# Stepwise mutation of a minibinder against Enterocin A Immunity

Target, Enterocin A Immunity from Bacillales: MSAKNKLKIDEQKVLNDIYDLVLDPNTLEQERNVLLSCKNSIEKGGNLFFCIRQLQKDLRPFAIKLELSTKVSKYYVEISNYKTFDRRFSIGFFW

Starting binder, 77 residues: MKIKKIIKKIIKIFKDFQDIIIKLAKAVIKEEKGKDDGGKKKAKKELIELIKIYLQLEYAVIKDLIYDLIEEEKKKN

Predicted structure:
């Protein structure tokens, strides 16, 4: 996969992940609102990286208050690792 | 932003997460004392997994907070 195709795959993966979380019966209403806002921004052509950062910022107050559901907590950890692994460097991308 | 503010936020986050992790650990100990087999074994496993999730979440939240605070400080300069 080229770097261009990886960017598209990452967007689809994020949209699929958000869809699965929104449909989960254990997801809290406040989490659904934040997740849907992120999904809408991506679908409107928003920058994927910025949308993911905004999702983290929106979820962080709930994470600090210990008000995240289990699956959303796992997802917060997962997308935090995207930044930690620095996907911008994994195949020659630089920021 | 000053390092003291960042440290104070991290300490507060640590204390809040410590409280929930301790509650979960007590629940695991209570399951150990309970009479049972299959059902309680699954509940205990889920509680331990939840402890692991909260530990990972604590690390992720602190890391994300530090990143954002450093980026804010860079914009001021």
């Amino acid at each position: 996969m080229s770097a261009k195709n990886k960017l598209k795959i990452d967007e689809q993966k994020v949209l699929n992940d958000i869809y699965d979380l929104v449909l989960d019966p254990n997801t809290l209403e406040q989490e659904r609102n934040v997740l849907l806002s992120c999904k809408n921004s991506i679908e409107k052509g928003g920058n994927l990286f910025f949308c993911i950062r905004q999702l983290q910022k929106d979820l962080r107050p709930f994470a600090i208050k210990l008000e995240l559901s289990t699956k959303v907590s796992k997802y917060y950890v997962e997308i935090s690792n995207y930044k930690t692994f620095d996907r911008r460097f994994s195949i020659g991308f630089f920021w | 932003m000053k390092i003291k503010k960042i440290i104070k936020k991290i300490i507060k986050i640590f204390k809040d997460f410590q409280d929930i992790i301790i509650k979960l650990a007590k629940a695991v100990i209570k399951e150990e004392k309970g009479k049972d087999d299959g059902g309680k074994k699954k509940a205990k496993k889920e509680l331990i997994e939840l402890i692991k999730i909260y530990l990972q979440l604590e690390y992720a939240v602190i890391k994300d907070l530090i990143y954002d605070l450093i980026e804010e400080e860079k914009k001021k300069n």

The site is largely helical. Binder helix 1 rests against target I64 and the loop residue L66. Binder helix 2 runs across target A63, Y76 and V77 and forms salt bridges with target R53, R60 and K83.

All structures and effects described here are computed, and none has been confirmed by experiment. Each step mutates the incumbent, the best binder so far, and is compared with it.

## Step 1: K9D

If K9D were made, binding to the target would probably be about the same. Binder K9, in helix 1, has no stable contact, whereas the shorter aspartate lies against target I64. Elsewhere, binder K63 gains a hydrogen bond to the backbone of target S80, and binder L57 leaves target S73. These changes may offset one another. The starting design remains the incumbent.

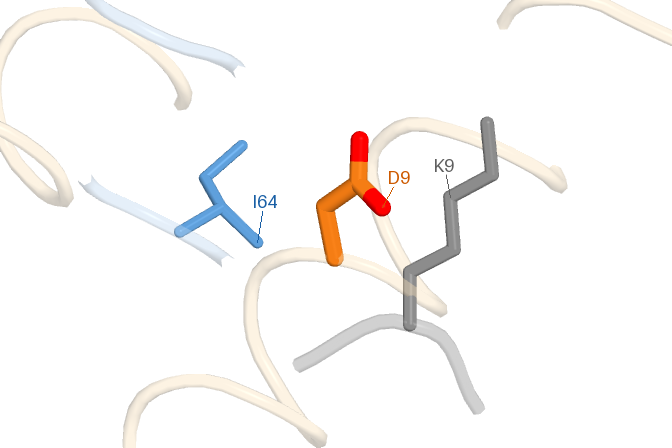
K9D beside target I64, with the old side chain gray, the new one orange and target residues blue. Only one of the repeated predictions is pictured each time, with dashes for its possible hydrogen bonds; the discussion ignores those that don't recur across predictions.

## Step 2: E49D and E71K

The model suggests that E49D with E71K leaves affinity lower than before. In helix 2, binder E49 grazes target K74, a contact the shorter aspartate lacks, while position 71 makes no lasting contact with either charge. New interactions appear elsewhere, including a salt bridge from binder D64 to target R53, so the contacts do not readily explain the decline. Neither mutation is kept.

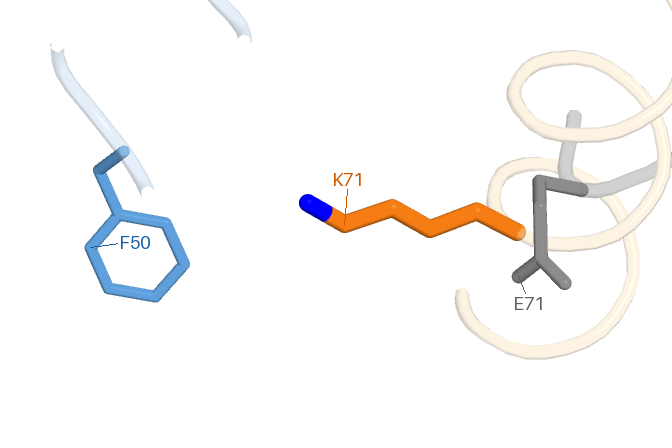
E71K, shown with target F50.

## Step 3: I13N, D16S, Q56N and L57I

The variant carrying I13N, D16S, Q56N and L57I is predicted to associate less readily than the incumbent. Binder N13 and N56 still meet target I64 and V77, respectively, but S16 loses the aspartate's marginal contacts. The pose shifts: binder I57 reaches target L66 and gives up V77, and binder I53 leaves target K74. A polar group against target I64, or branching close to the backbone at binder position 57, could disturb the nonpolar fit, although neither is tested alone. The set is discarded.

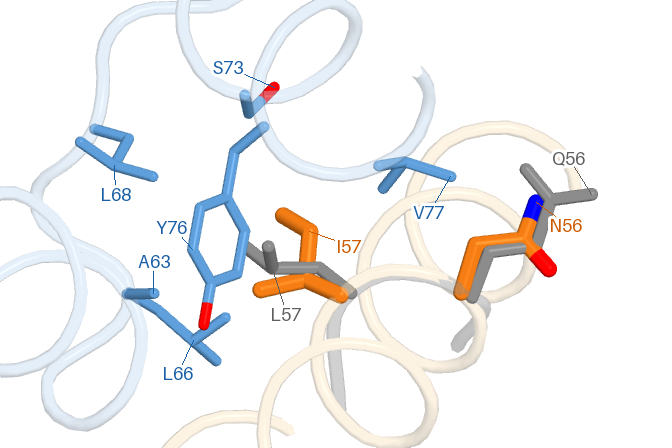
L57I and Q56N among target A63, L66, S73, Y76 and V77.

## Step 4: D68L

For D68L, the computed result is a large loss in binding relative to the incumbent. Binder D68, late in helix 2, forms salt bridges with target R53 and R60. Leucine cannot balance either charge, and the variant has no reliable docked position. This single mutation suggests that the acidic group helps anchor the binder, and D68 stays.

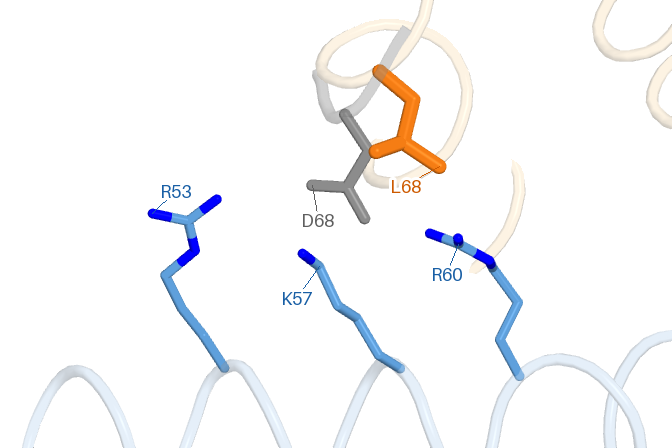
D68L near target R53, K57 and R60, with the variant laid onto the earlier pose.

## Step 5: Q56M and V61Y

If Q56M and V61Y were made together, binding would probably be severely compromised. In the incumbent, binder Q56 lies on target V77, and binder V61 sits against target I64 and Y76. The variant cannot be placed with confidence. Tyrosine may be too large for the space valine occupies, but the methionine could also contribute. Both are dropped.

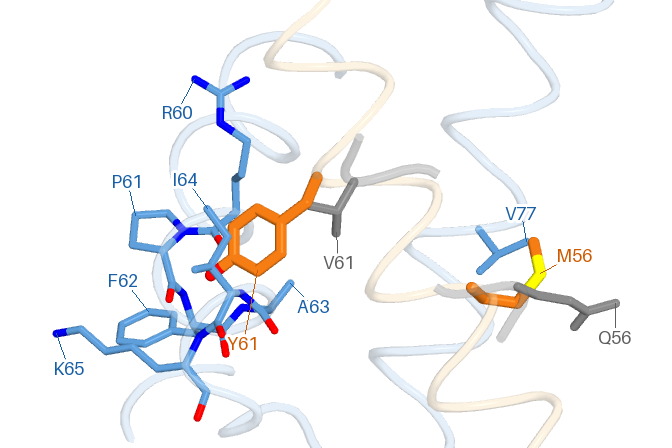
V61Y and Q56M with target R60, A63, I64 and V77, the variant laid onto the earlier pose.

## Step 6: D64E

The model suggests that D64E lowers affinity. Binder D64 touches target Q56, pairs with target R60 and K83, and hydrogen bonds to target Y76. Glutamate preserves the charge but extends it by one methylene, and the resulting pose is uncertain. The extra reach may fit this polar network poorly with the present neighbors. The incumbent is unchanged.

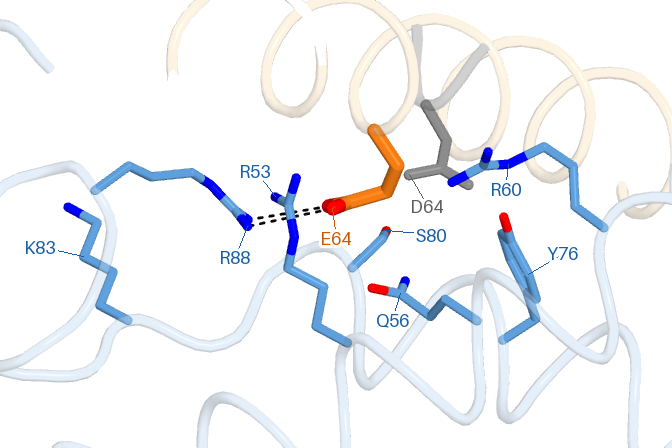
D64E among target R53, Q56, R60, Y76 and K83.

## Step 7: L50Y and A60T

With L50Y and A60T, the binder is expected to associate far less readily. Binder L50 only brushes target T70, while the small A60 lies against target Y76 and V77. No dependable pose emerges for the variant. Both mutations add bulk, and threonine is also less favorable in a helix than alanine, so either could be responsible. Neither is retained.

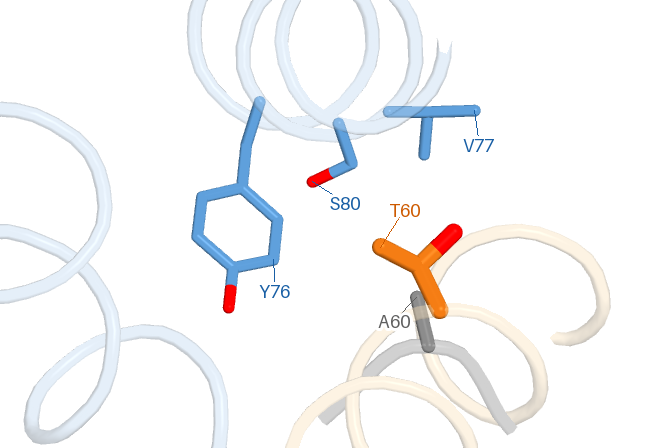
A60T facing target Y76, V77 and S80.

## Step 8: D16N, V61L, K63R and D64E

Predicted binding for the combination of D16N, V61L, K63R and D64E shows a gain over the incumbent. Binder D16 scarcely reaches the target, but N16, whose amide can act as a donor, hydrogen bonds to the backbone of target I64 and rests on L66. Binder L61 adds target A63 to the valine's contacts with I64 and Y76. Binder R63 turns the lysine's faint approach to target S80 and N81 into hydrogen bonds with both, including the S80 backbone.

Binder E64 keeps the bonds to target R60 and Y76, loses K83 and hydrogen bonds to target Q56. Some packing by binder L57 and A60 is lost. Since D64E alone is unfavorable, its partners either accommodate it or outweigh its cost. No single mutation can be credited, and all four pass into the new incumbent.

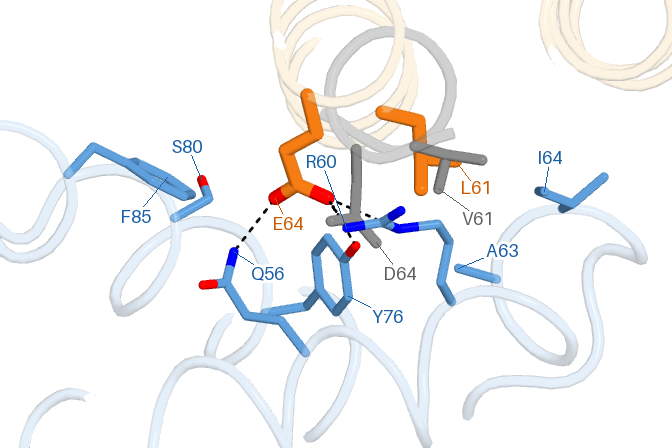
D64E and V61L with target Q56, R60, A63, I64 and Y76.

## Step 9: I13V and Q56P

If I13V and Q56P were introduced, binding would probably weaken. Binder V13 and P56 keep their predecessors' contacts with target I64 and V77, respectively, yet binder F17 parts from target L66 and binder L57 from target A63. Proline lacks the backbone NH that a helix needs and may distort helix 2, while valine offers less nonpolar surface than isoleucine. The pair is set aside.

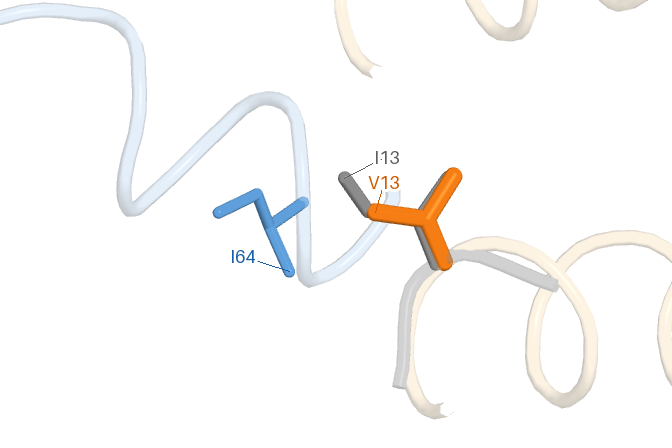
I13V beside target I64.

## Step 10: K30E

The model suggests that K30E leaves affinity lower. This helix 1 position has no persistent target contact before or after the charge reversal. Even so, binder N16 comes off target L66 and binder D68 loses its salt bridge to target R60, while binder I53 picks up target S73. The effect appears indirect, and its route is unclear. K30 is kept.

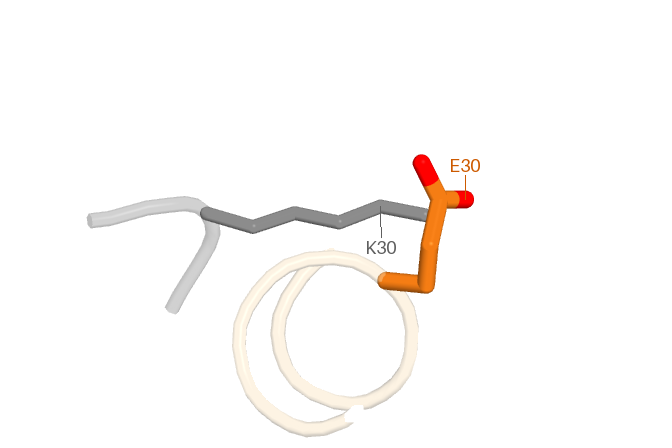
K30E, with the old binder laid onto the new pose and no target residue near enough to draw.

## Step 11: F17Q

The F17Q variant is predicted to associate much less readily than the incumbent. Binder F17 covers the target loop residue L66. Glutamine still touches that leucine, but the neighboring binder N16 no longer does. A flexible, polar amide is probably a poor substitute for a broad nonpolar ring here, even though the contact persists. F17 remains.

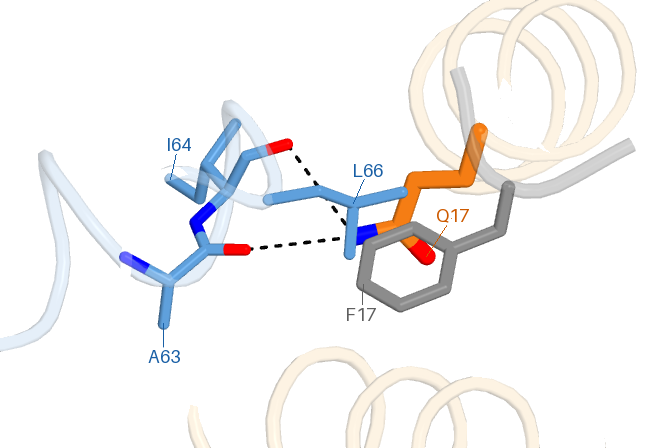
F17Q near target A63, I64 and L66.

## Step 12: E31V and E71K

For E31V with E71K, the modelled result is a gain in binding. Neither position, in helices 1 and 2 respectively, holds a steady target contact before or after, so the contacts offer no explanation. Both mutations remove negative charge, which might act through longer-range electrostatics or the binder's own fold. E71K also appears in the unfavorable pair of step 2, leaving its individual effect unresolved. This variant becomes the incumbent.

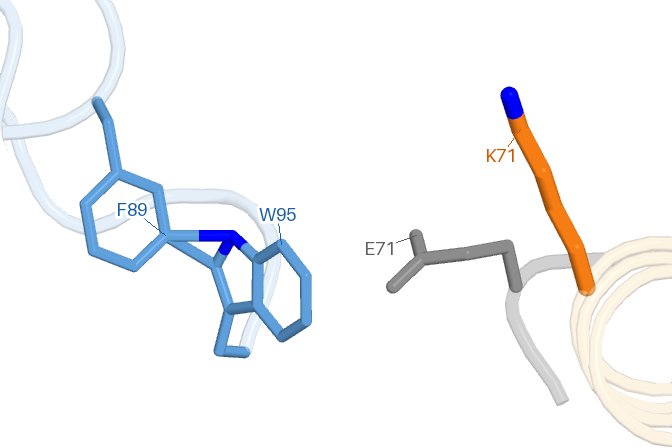
E71K with target F89 and W95.

## Step 13: L50V, I53K, Q56K and E64D

If L50V, I53K, Q56K and E64D were combined, binding would probably be greatly impaired. The variant has no trustworthy pose. Binder I53 normally lies against target K74, so a lysine there could be repelled, and Q56K brings another charge beside target V77. E64D shortens the side chain bonded to target Q56, R60 and Y76, and L50V trims a marginal contact with target T70. Their effects cannot be separated, and none is kept.

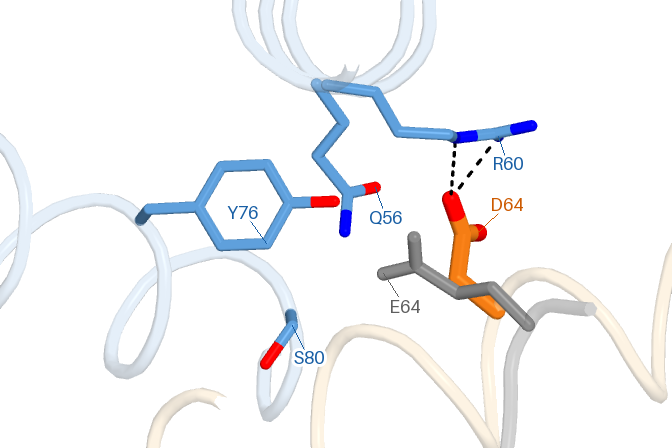
E64D among target Q56, R60, Y76 and S80.

## Step 14: N16L, E49N, L50F and L57F

The model suggests that N16L, E49N, L50F and L57F together leave affinity far lower. The docking becomes uncertain. Leucine at binder position 16 cannot make the side-chain hydrogen bond to the backbone of target I64, and phenylalanine at 57 may crowd target A63, Y76 and V77. Binder E49 and L50 have only glancing contacts to lose, although their replacement may also matter. The incumbent stands.

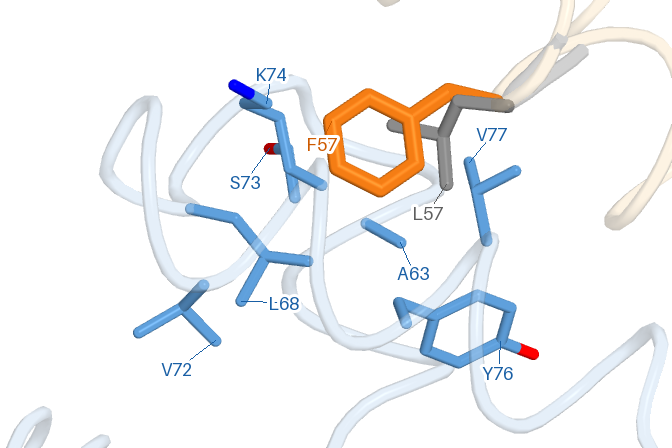
L57F among target A63, S73, Y76 and V77, with the variant laid onto the earlier pose.

## Step 15: I53V

The I53V variant is expected to associate about as readily as the incumbent. Valine packs against target K74 as isoleucine does, suggesting that the extra carbon contributes little at this helix 2 position. With no clear advantage, the mutation is not adopted.

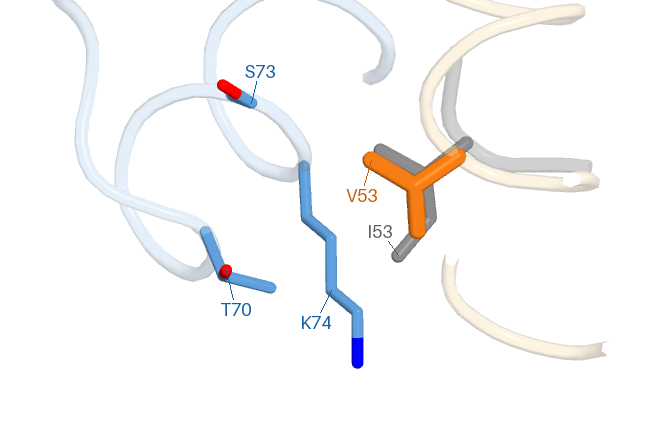
I53V near target T70, S73 and K74.

## Step 16: F17L, L50V, Y54K and L61F

The computed result for F17L, L50V, Y54K and L61F is a large loss in binding. No credible pose is found. The set removes the aromatic rings of binder F17 and Y54 from target L66, shortens binder L50 near target T70, and enlarges binder position 61 against target A63, I64 and Y76. Poorer cover of the loop and crowding at 61 are both plausible causes. All four are rejected.

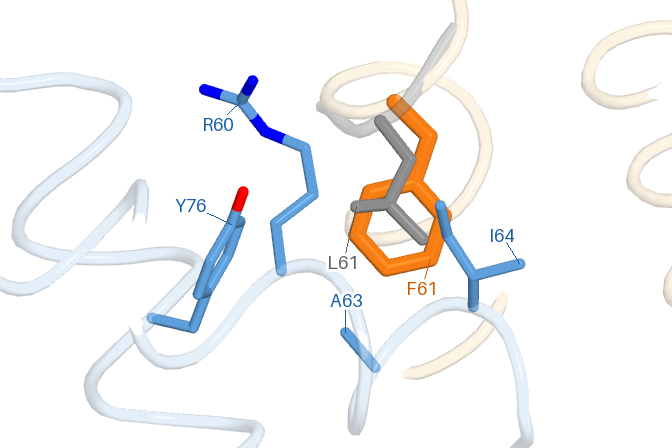
L61F with target R60, A63, I64 and Y76, the variant laid onto the earlier pose.

## Step 17: K9D

If K9D were made in the present incumbent, binding would probably improve. Binder K9 now grazes target I64, and aspartate settles against it. Binder L65 gains contact with target R60, while binder L61 loses target I64. Aspartate is no obvious partner for isoleucine, so a small repositioning may underlie the gain. The same mutation is neutral in step 1, which suggests a dependence on the intervening changes. It is carried forward.

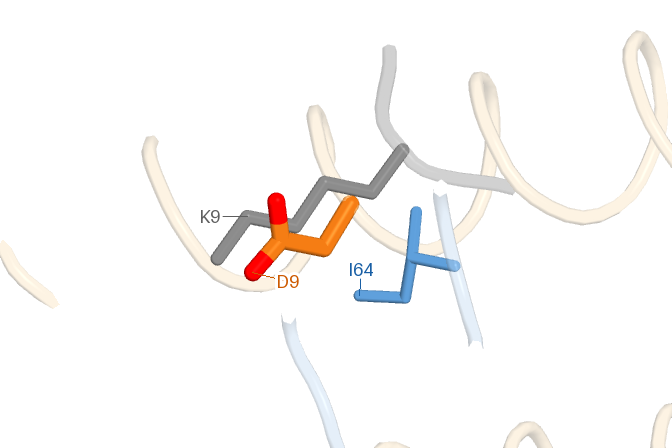
K9D next to target I64.

## The final design and what the target favors

The best design overall carries K9D, D16N, E31V, V61L, K63R, D64E and E71K. It is predicted to bind far better than the starting design, with a confidently modelled interface.

Final binder: MKIKKIIKDIIKIFKNFQDIIIKLAKAVIKVEKGKDDGGKKKAKKELIELIKIYLQLEYALIRELIYDLIKEEKKKN

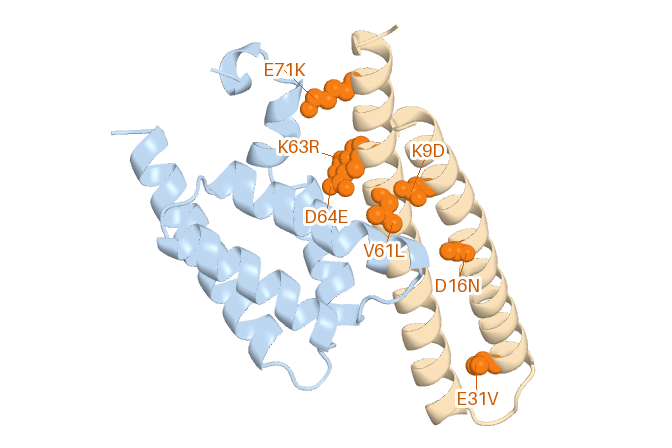
The final complex, with the target pale blue, the binder pale orange and side chains that differ from the start as orange spheres.

The predictions favor nonpolar cover for target I64 and L66, supplied by binder I13, F17, I20 and Y54, with the ring at 17 the best supported. Against target A63, Y76 and V77, they favor leucines at binder positions 57 and 61 and a small alanine at 60. Either isoleucine or valine serves at binder position 53.

Around this core, the predictions favor acids at binder positions 64 and 68, facing target R53 and R60, with glutamate at 64 succeeding only alongside other mutations. Hydrogen bond donors accompany it: binder N16 for the backbone of target I64, and binder R63 for target S80 and N81. Aspartate at binder position 9 helps only in the later background.

The clearest changes to avoid are a polar replacement for binder F17 and loss of the charge on binder D68. Aromatic residues at binder positions 50, 57 or 61, proline at 56 and lysine at 53 or 54 also look unfavorable, although each is seen only in combination. Positions without target contacts still need care, as the predicted cost of K30E shows.